# Substitutions in a nanobody against a Kineosporia nuclear transport factor 2 family protein

The target, a Kineosporia protein of the nuclear transport factor 2 family, possibly a single domain of it: MMSSVLEDLVQASTVSPVAMREVLARYLADEIEVRHQPADPTDGVYPAKTLLEALAQREELFTTLMPDYAETSRVSGDGDEITVELNLTGTLPDGTAIDVRGTDVVLVREGRIVRLTGSFDAEQMRPLVQALQG

The starting binder, a 119-residue nanobody: QVQLVESGGGLVQAGGSLRLSCAASGYTKFIYFMGWYRQAPGKERELVAGIFTGSGYTYYADSVKGRFTISRDNAKNTVYLQMNSLKPEDTAVYYCAAILSVNGYVEYWGQGTQVTVSS

A model of the two together, with the target as the first chain:
Amino acid sequence: MMSSVLEDLVQASTVSPVAMREVLARYLADEIEVRHQPADPTDGVYPAKTLLEALAQREELFTTLMPDYAETSRVSGDGDEITVELNLTGTLPDGTAIDVRGTDVVLVREGRIVRLTGSFDAEQMRPLVQALQG
Amino acid sequence: QVQLVESGGGLVQAGGSLRLSCAASGYTKFIYFMGWYRQAPGKERELVAGIFTGSGYTYYADSVKGRFTISRDNAKNTVYLQMNSLKPEDTAVYYCAAILSVNGYVEYWGQGTQVTVSS
Repeated sequence: MMSSVLEDLVQASTVSPVAMREVLARYLADEIEVRHQPADPTDGVYPAKTLLEALAQREELFTTLMPDYAETSRVSGDGDEITVELNLTGTLPDGTAIDVRGTDVVLVREGRIVRLTGSFDAEQMRPLVQALQG
Repeated sequence: QVQLVESGGGLVQAGGSLRLSCAASGYTKFIYFMGWYRQAPGKERELVAGIFTGSGYTYYADSVKGRFTISRDNAKNTVYLQMNSLKPEDTAVYYCAAILSVNGYVEYWGQGTQVTVSS
């Protein structure tokens, strides 16, 4: 039974963020283009392993700041352009509730992920950013 | 919070070398990227070299490839920029930057260190 990037992402989204990263590890091209909205100083083309480690570092940061941190996702689209809608939740040390929506657009070519474009709602991110800045 | 302190700038003749250092303190565990940017008078600030802390992947602007080397001492939370074969065009204020994994929303910048390359 053969599966596609879309089918595997849909399945992983019902399991965990770790499962989602495992699907990425299977399908990422050796070098991938990463874009952010708004633009990030690290936007560019770099090895798949660099992206995978950056995503793991983000999860560790948020879990350290918010022990109840959770990330859920919903996957839609077709075989070539996949949308991953994200929701990040947690409680900051001062008791402020975090509920942040984000979107990743996954571009697929010849069965490989060649580009990721990500964004988070800036208003919803503000309390988290402020907590990290002190 | 993260604090960055640059050092190692100065005046050097063309063809010479300098080594810049940037020491990070505070919440350094969650830094995922550190880089050196430069800004010459009347020009835009540009990324010169950078390093991803997890993978160790390094980036270099085309103008410095083969001449500059970025490295990181994780134990000291310090990045270095070894600048060899310096040219007058490398004259700029060099800034250290650190980015936490929040899609670029949390950036820290040093105060900058002047590098002047005389012809």

Residues are numbered sequentially along each chain, without an antibody numbering scheme. Every structure and outcome here was computed, and none was measured.

The site combined a helical stretch of the target from Thr50 to Thr64, a loop carrying Asp40, Pro41 and Thr42, strand residues including His36, Tyr46 and Phe120, and a hydrophobic helical surface at Met125, Val129 and Leu132. The binder's CDR1 and CDR2 lay mainly along the first stretch, while CDR3 reached toward His36, Phe120 and the hydrophobic surface.

Each variant was built on and compared with the reference, meaning the best design so far. All substitutions were in the binder.

## p.Tyr57Met and p.Glu107Trp

This pair produced a large predicted loss. In the reference, CDR2 Tyr57 lay against target Tyr46, Pro47 and Thr50, while CDR3 Glu107 only grazed target Pro41. The variant could not be placed reliably. Losing the flat aromatic ring may have mattered, as may the added bulk of tryptophan.

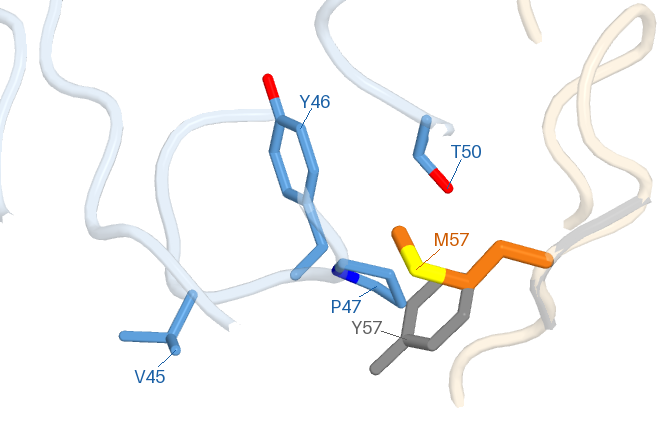
p.Tyr57Met near target Tyr46, Pro47 and Thr50, with the variant laid onto the earlier pose, the old side chain gray, the new one orange and target residues blue. Each close-up shows one of several predicted models, with close polar atoms joined by dashes; the text counts only contacts that most of the models share.

## p.Gly54Ser, p.Ser101Arg and p.Gly104Tyr

The predicted effect was strongly negative. Binder Gly54 had skimmed target Glu53 and Gln57, Ser101 had rested on target Arg58, and the Gly104 backbone had hydrogen-bonded to target Asp40. No trustworthy pose emerged. All three residues grew, and the new arginine could have faced a like charge, so crowding and repulsion were both plausible.

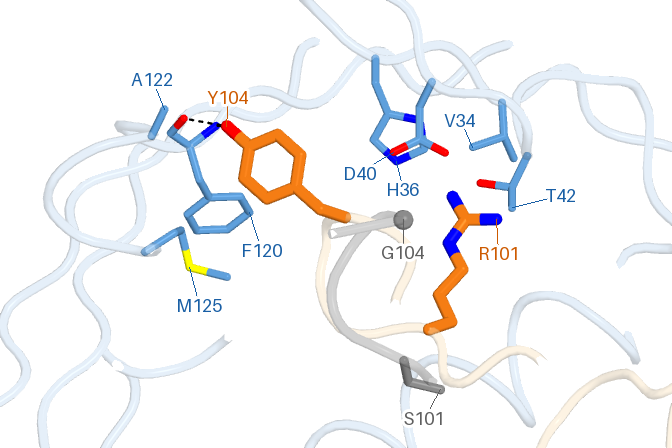
p.Ser101Arg and p.Gly104Tyr with target His36, Asp40, Phe120 and Met125.

## p.Asn103Phe, p.Val106Thr and p.Tyr108Phe

These CDR3 substitutions were predicted to impair binding, and left the pose uncertain. Binder Asn103 had sat against target His36 and Phe120, and Val106 against target Val129 and Leu132. Tyr108 had hydrogen-bonded to the target's Leu132 backbone. Threonine brought a hydroxyl to a hydrophobic contact and Phe108 lacked tyrosine's hydroxyl, but neither cost could be separated from the enlargement at 103.

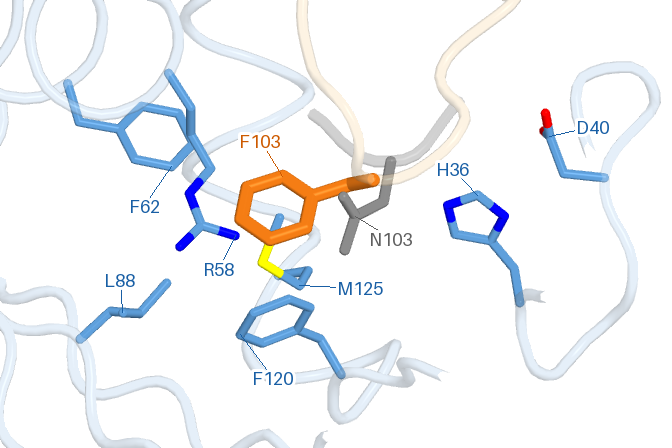
p.Asn103Phe with target His36, Arg58, Phe62 and Phe120.

## p.Tyr32Asp and p.Asn103Arg

The variant underperformed in silico. CDR1 Tyr32 had hydrogen-bonded to target Thr42 and touched target Ala54. Arginine may have been too long for the space Asn103 occupied beside target His36 and Phe120, although without a dependable pose this remained conjecture.

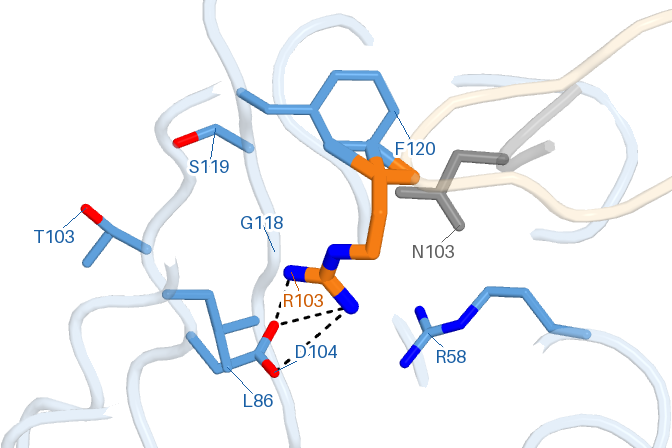
p.Asn103Arg with target Arg58, Asp104 and Phe120.

## p.Phe52Asn, p.Leu100Glu and p.Asn103Met

A large predicted loss followed, again with no reliable placement. The variant gave up the CDR2 Phe52 ring, which had covered target Tyr46 and Thr50. It also put a charge where binder Leu100 had brushed target Leu61, and lengthened binder residue 103. Any of these could have contributed.

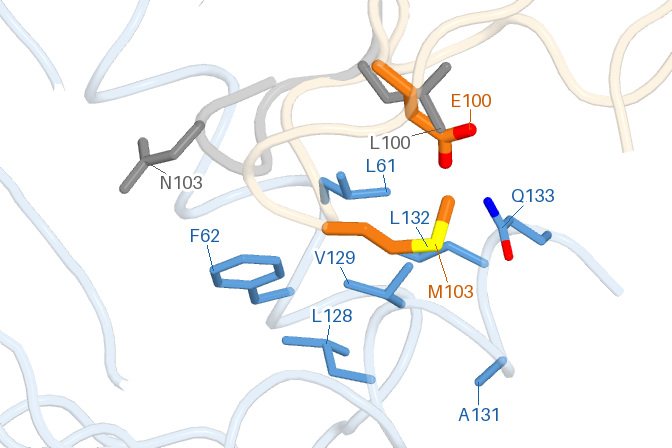
p.Asn103Met and p.Leu100Glu, laid onto the earlier pose, with target Leu61, Phe62, Val129 and Leu132.

## p.Tyr105Thr

The predicted effect was neutral. CDR3 Tyr105 had hydrogen-bonded to the backbone of target Phe120 and leaned on target Met125 and Val129. Threonine instead hydrogen-bonded to target Asp40, while binder Tyr57 lost contact with target Thr50. The ring at 105 thus appeared dispensable, perhaps because the new polar contact compensated. The starting design remained the reference.

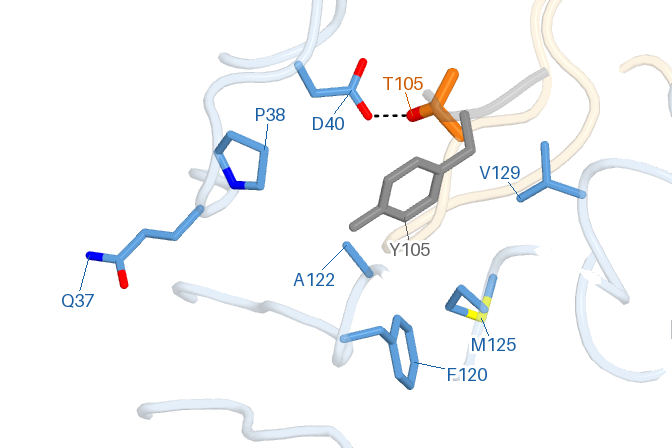
p.Tyr105Thr with target Asp40, Phe120, Met125 and Val129.

## p.Phe30Asp, p.Phe52Arg and p.Tyr57Arg

This combination was predicted to impair binding severely, and yielded no credible pose. CDR1 Phe30 had rested on target Glu60, Leu61 and Thr64, and the two CDR2 rings on the surface around target Tyr46. Charged side chains were probably poor replacements for these broad aromatic contacts.

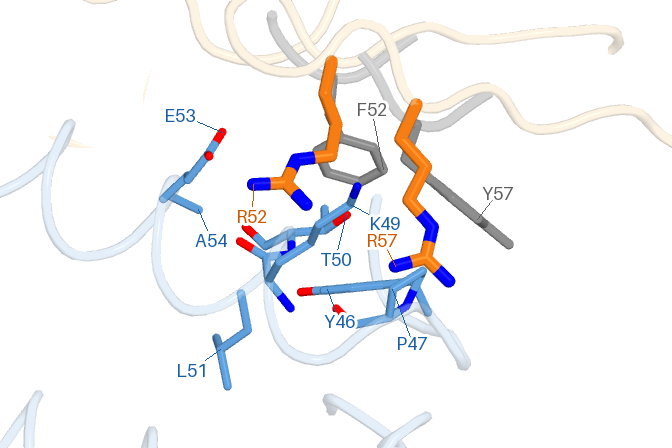
p.Tyr57Arg and p.Phe52Arg, laid onto the earlier pose, with target Tyr46, Pro47, Lys49 and Thr50.

## p.Ile31Val, p.Tyr57Thr and p.Tyr105Lys

The variant underperformed badly in silico, and its position on the target was unresolved. Binder Ile31 had made only a glancing contact with target Gln57, and Tyr105 had already proved replaceable by threonine. Suspicion therefore fell on losing the Tyr57 ring, though that change was not isolated.

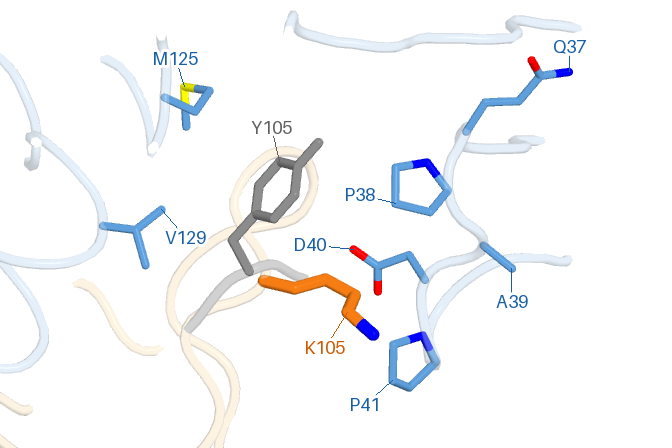
p.Tyr105Lys, laid onto the earlier pose, with target Asp40, Met125 and Val129.

## p.Ser101Ala, p.Asn103Ser and p.Gly104Val

These substitutions gave a large predicted gain and were carried forward in a new reference. Binder Ala101 kept the contact with target Arg58 and added Phe62. Ser103 stayed against target His36 and Phe120 and now hydrogen-bonded to His36. Val104 traded glycine's backbone bond to target Asp40 for packing against target Phe62, Phe120 and Met125.

Nearby, binder Val102 and Glu107 gained backbone hydrogen bonds to target Arg58 and Gln133, respectively, and Tyr105 moved from target Met125 and Val129 toward Asp40. Compact side chains seemed to seat CDR3 better in this largely hydrophobic region, but the credit belonged to the set.

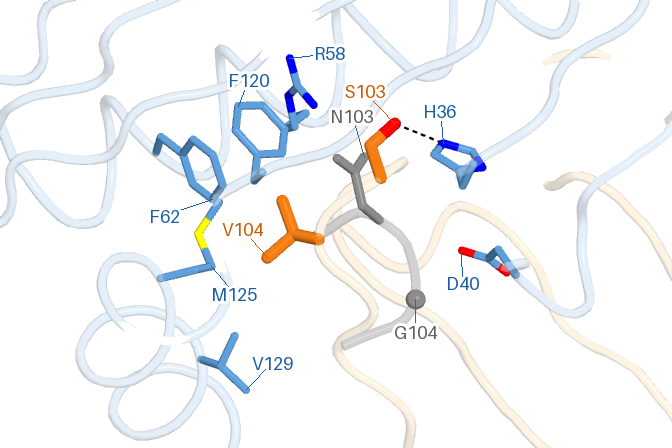
p.Asn103Ser and p.Gly104Val with target His36, Asp40, Phe62, Phe120 and Met125.

## p.Ser55Asp and p.Tyr105Lys

The pair was predicted to improve binding, and the variant became the reference. CDR2 Ser55 had hydrogen-bonded to target Thr50 and, through a backbone bond, to Glu53. Asp55 bonded to both the side chain and backbone of Thr50 and touched target Lys49. Lys105 only brushed target Asp40 and Val129, where tyrosine had pressed on His36 and Asp40.

Binder Tyr57 regained target Thr50, while Tyr32 lost its bond to target Thr42. Each new charge lay near an opposite one, which may have helped, although neither formed a salt bridge in this model.

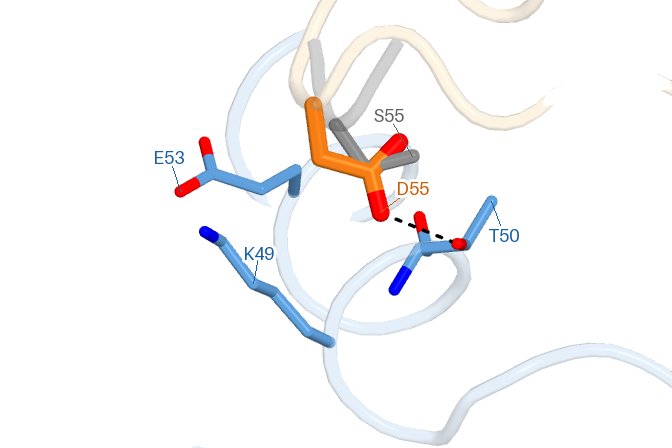
p.Ser55Asp with target Lys49, Thr50 and Glu53.

## p.Phe30Ile, p.Gly54Ser and p.Val104Asn

The result was a large predicted loss. The pose shifted, and binder Ile30 retained target Leu61 but not Glu60 or Thr64. Ser54 pressed more closely on target Glu53 and Gln57. Asn104 lay against target Asp40, abandoning valine's contacts with Phe62, Phe120 and Met125. Reduced nonpolar packing at 30 and 104 was a likely contributor.

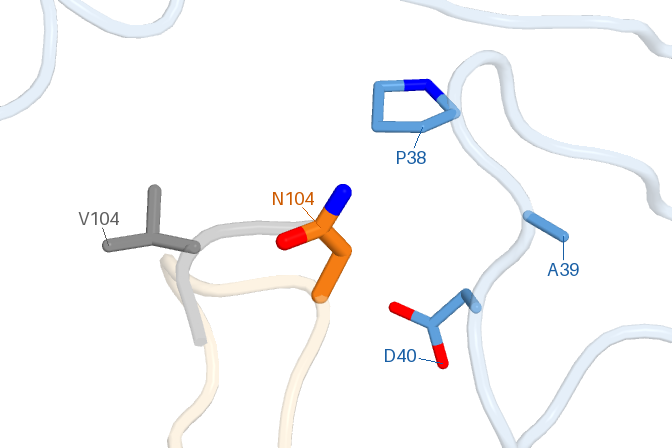
p.Val104Asn with target Pro38, Ala39 and Asp40, the old binder laid onto the new pose.

## p.Tyr57Met and p.Ser103Asp

The predicted effect was sharply negative. Binder Met57 kept target Tyr46 and Pro47 but lost Thr50, and neighboring CDR2 hydrogen bonds disappeared. Asp103 preserved the bond to target His36 and added a salt bridge with target Arg58, yet also approached the target's Asp104. Repulsion and the cost of burying a charge may have outweighed the salt bridge, but the tyrosine replacement could equally have been responsible.

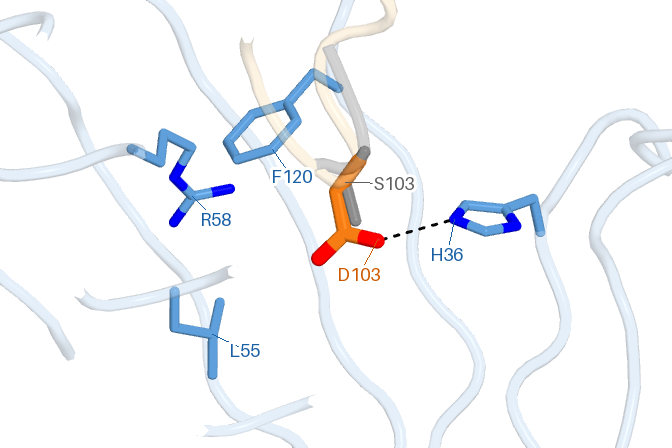
p.Ser103Asp with target His36, Arg58 and Phe120.

## p.Gly54Asn

This single substitution underperformed in silico. Where glycine had hardly reached the target, Asn54 touched target Glu53 and hydrogen-bonded to Gln57. However, binder Thr53 lost its own bond to Gln57, Phe30 lost target Thr64, and Asp55 left target Lys49 and neared the like-charged Glu53. A side chain here apparently disturbed more than it added, consistent with the losses in both Ser54 variants.

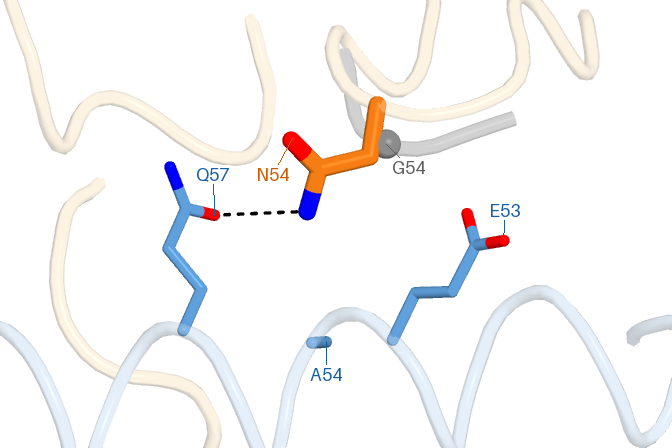
p.Gly54Asn with target Glu53, Ala54 and Gln57.

## p.Ile99Asp

This CDR3 substitution brought a predicted gain and was kept in the next reference. Binder Ile99 had by now only grazed target Thr42, and aspartate made no persistent target contact. Elsewhere, binder Ile31 and Asp55 gained backbone hydrogen bonds to target Gln57 and Glu53, respectively, while Thr53 lost its bond to Gln57 and Ser103 lost target Phe120. These mixed changes did not clearly explain the gain.

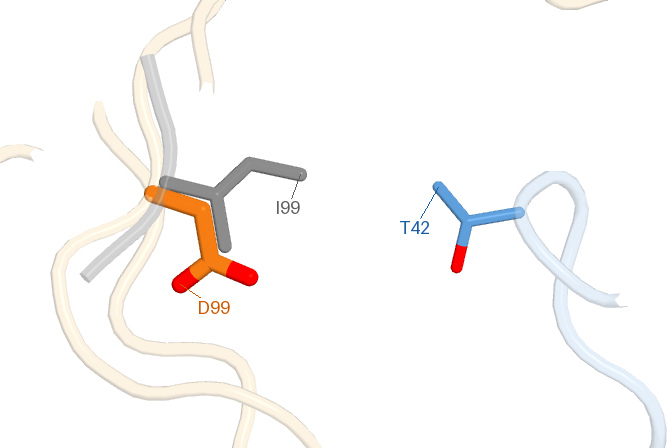
p.Ile99Asp with target Thr42.

## p.Tyr32Leu and p.Leu100Asn

The variant was predicted to impair binding markedly. Binder Leu32 kept target Ala54 and added Gln57, while Asn100 skimmed target Val129 and Leu132 in place of Leu61. The pose moved, costing binder Phe30 its contact with target Glu60 and Ile31 its bond to Gln57. Leu100 may have supported the loop despite its slight target contact, but it was not tested alone.

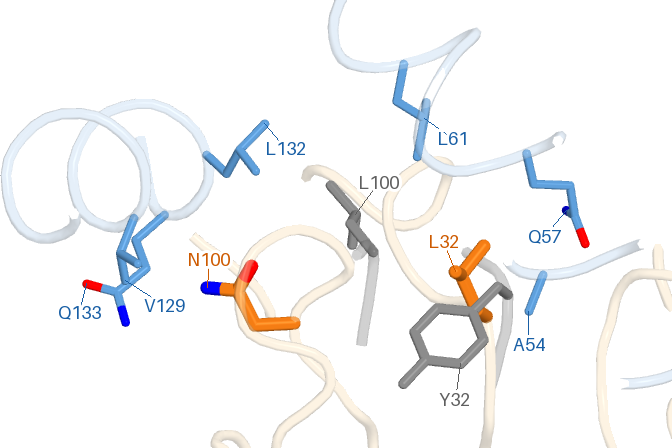
p.Tyr32Leu and p.Leu100Asn with target Ala54, Gln57, Leu61, Val129 and Leu132.

## p.Phe52Leu and p.Tyr108Ile

Together these caused a predicted loss. Binder Leu52 held target Tyr46 but no longer reached Thr50. Ile108 packed against target Leu132 and Gln133 without tyrosine's hydrogen bond to the Leu132 backbone. Other binder residues gained contacts with Leu132, apparently too little to make up for the two aromatic side chains.

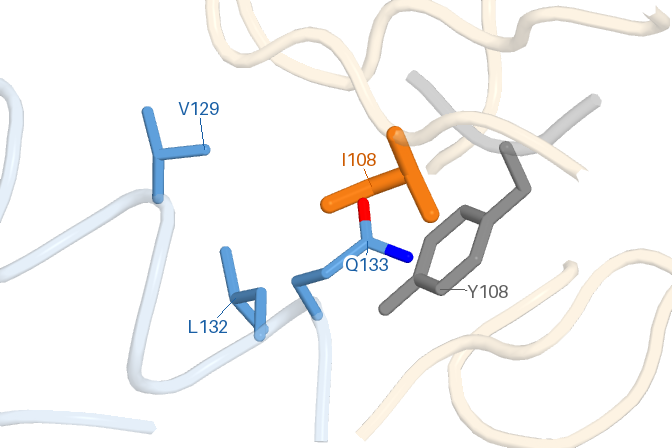
p.Tyr108Ile with target Val129, Leu132 and Gln133.

## p.Tyr32Asp and p.Tyr59Ile

The variant performed about level with the reference in silico and was not retained. Binder Asp32 largely let go of target Ala54, while CDR2 Ile59 sat more firmly on target Tyr46 than tyrosine had. Contacts gained at the binder's N-terminus accompanied losses in CDR2 and CDR3. Tyr32 therefore seemed replaceable in this setting.

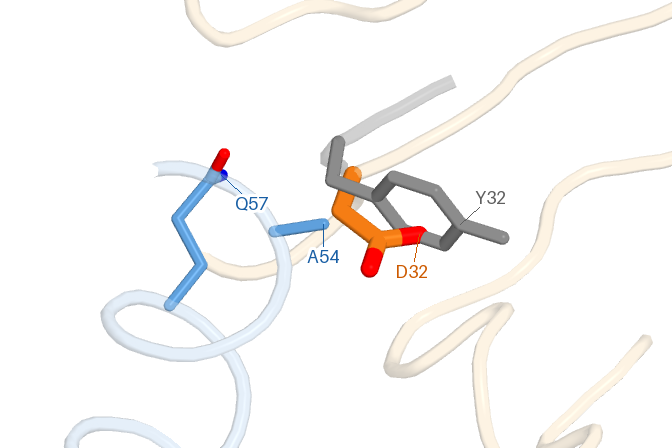
p.Tyr32Asp with target Ala54 and Gln57.

## p.Phe30Tyr

Predicted binding was essentially unchanged, so the reference stood. Tyrosine preserved the packing on target Glu60, Leu61 and Thr64 and added a hydrogen bond to Thr64. Bonding to target Gln57 passed from the binder's backbone at 30 and 31 to Thr53. The ring seemed to matter more than the extra hydroxyl.

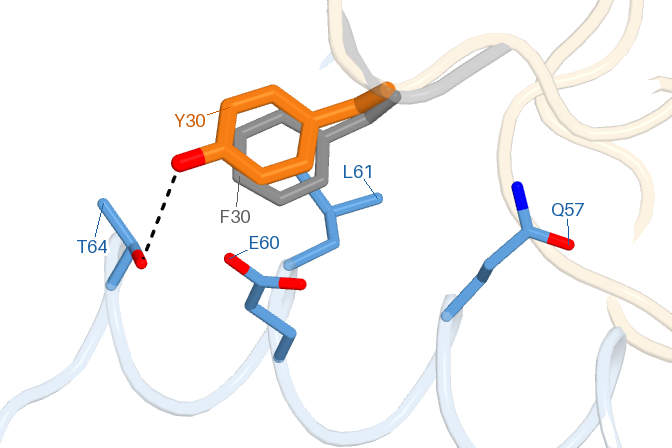
p.Phe30Tyr with target Gln57, Glu60, Leu61 and Thr64.

## The final design and what the target wants

The best design carried p.Ser55Asp, p.Ile99Asp, p.Ser101Ala, p.Asn103Ser, p.Gly104Val and p.Tyr105Lys. It far outperformed the start in silico, with a confidently modelled interface.

Its sequence: QVQLVESGGGLVQAGGSLRLSCAASGYTKFIYFMGWYRQAPGKERELVAGIFTGDGYTYYADSVKGRFTISRDNAKNTVYLQMNSLKPEDTAVYYCAADLAVSVKVEYWGQGTQVTVSS

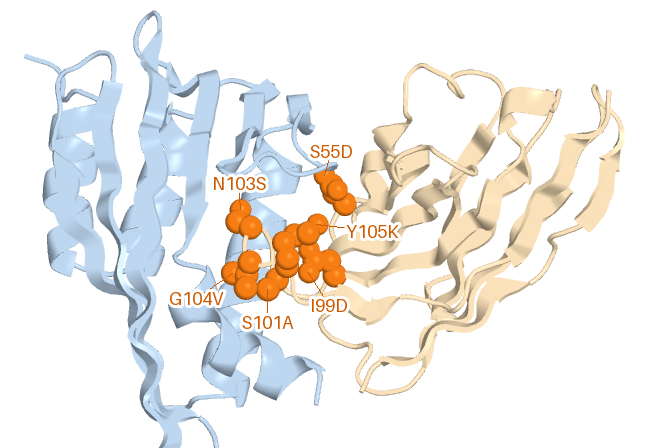
The final complex, with the target pale blue, the binder pale orange and side chains that differ from the start as orange spheres.

The predictions favored a compact CDR3: Ala101 against target Arg58 and Phe62, a small hydrogen-bonding Ser103 at target His36, and nonpolar Val104 against target Phe62, Phe120 and Met125. Binder Val102 added packing on target Ala54, Leu55 and Arg58, while Val106 and Tyr108 held the region around target Leu132. Position 105 accepted polar residues, and its lysine formed a salt bridge with target Asp40 in the final model. Aspartate was favored at 99 for unclear reasons.

Outside CDR3, the predictions favored an aromatic ring at binder position 30 over target Leu61, and Phe52 and Tyr57 over target Tyr46 and Thr50. They also favored glycine at 54 and, together with Lys105, a hydrogen-bonding aspartate at 55.

The changes to avoid, by these predictions, were a side chain at 54, bulk or charge at 103, polar residues at 100, a large or polar residue at 104, and loss of the rings at 30, 52 and 57. Only the first was tested in isolation, so the others remained inferences from combined substitutions.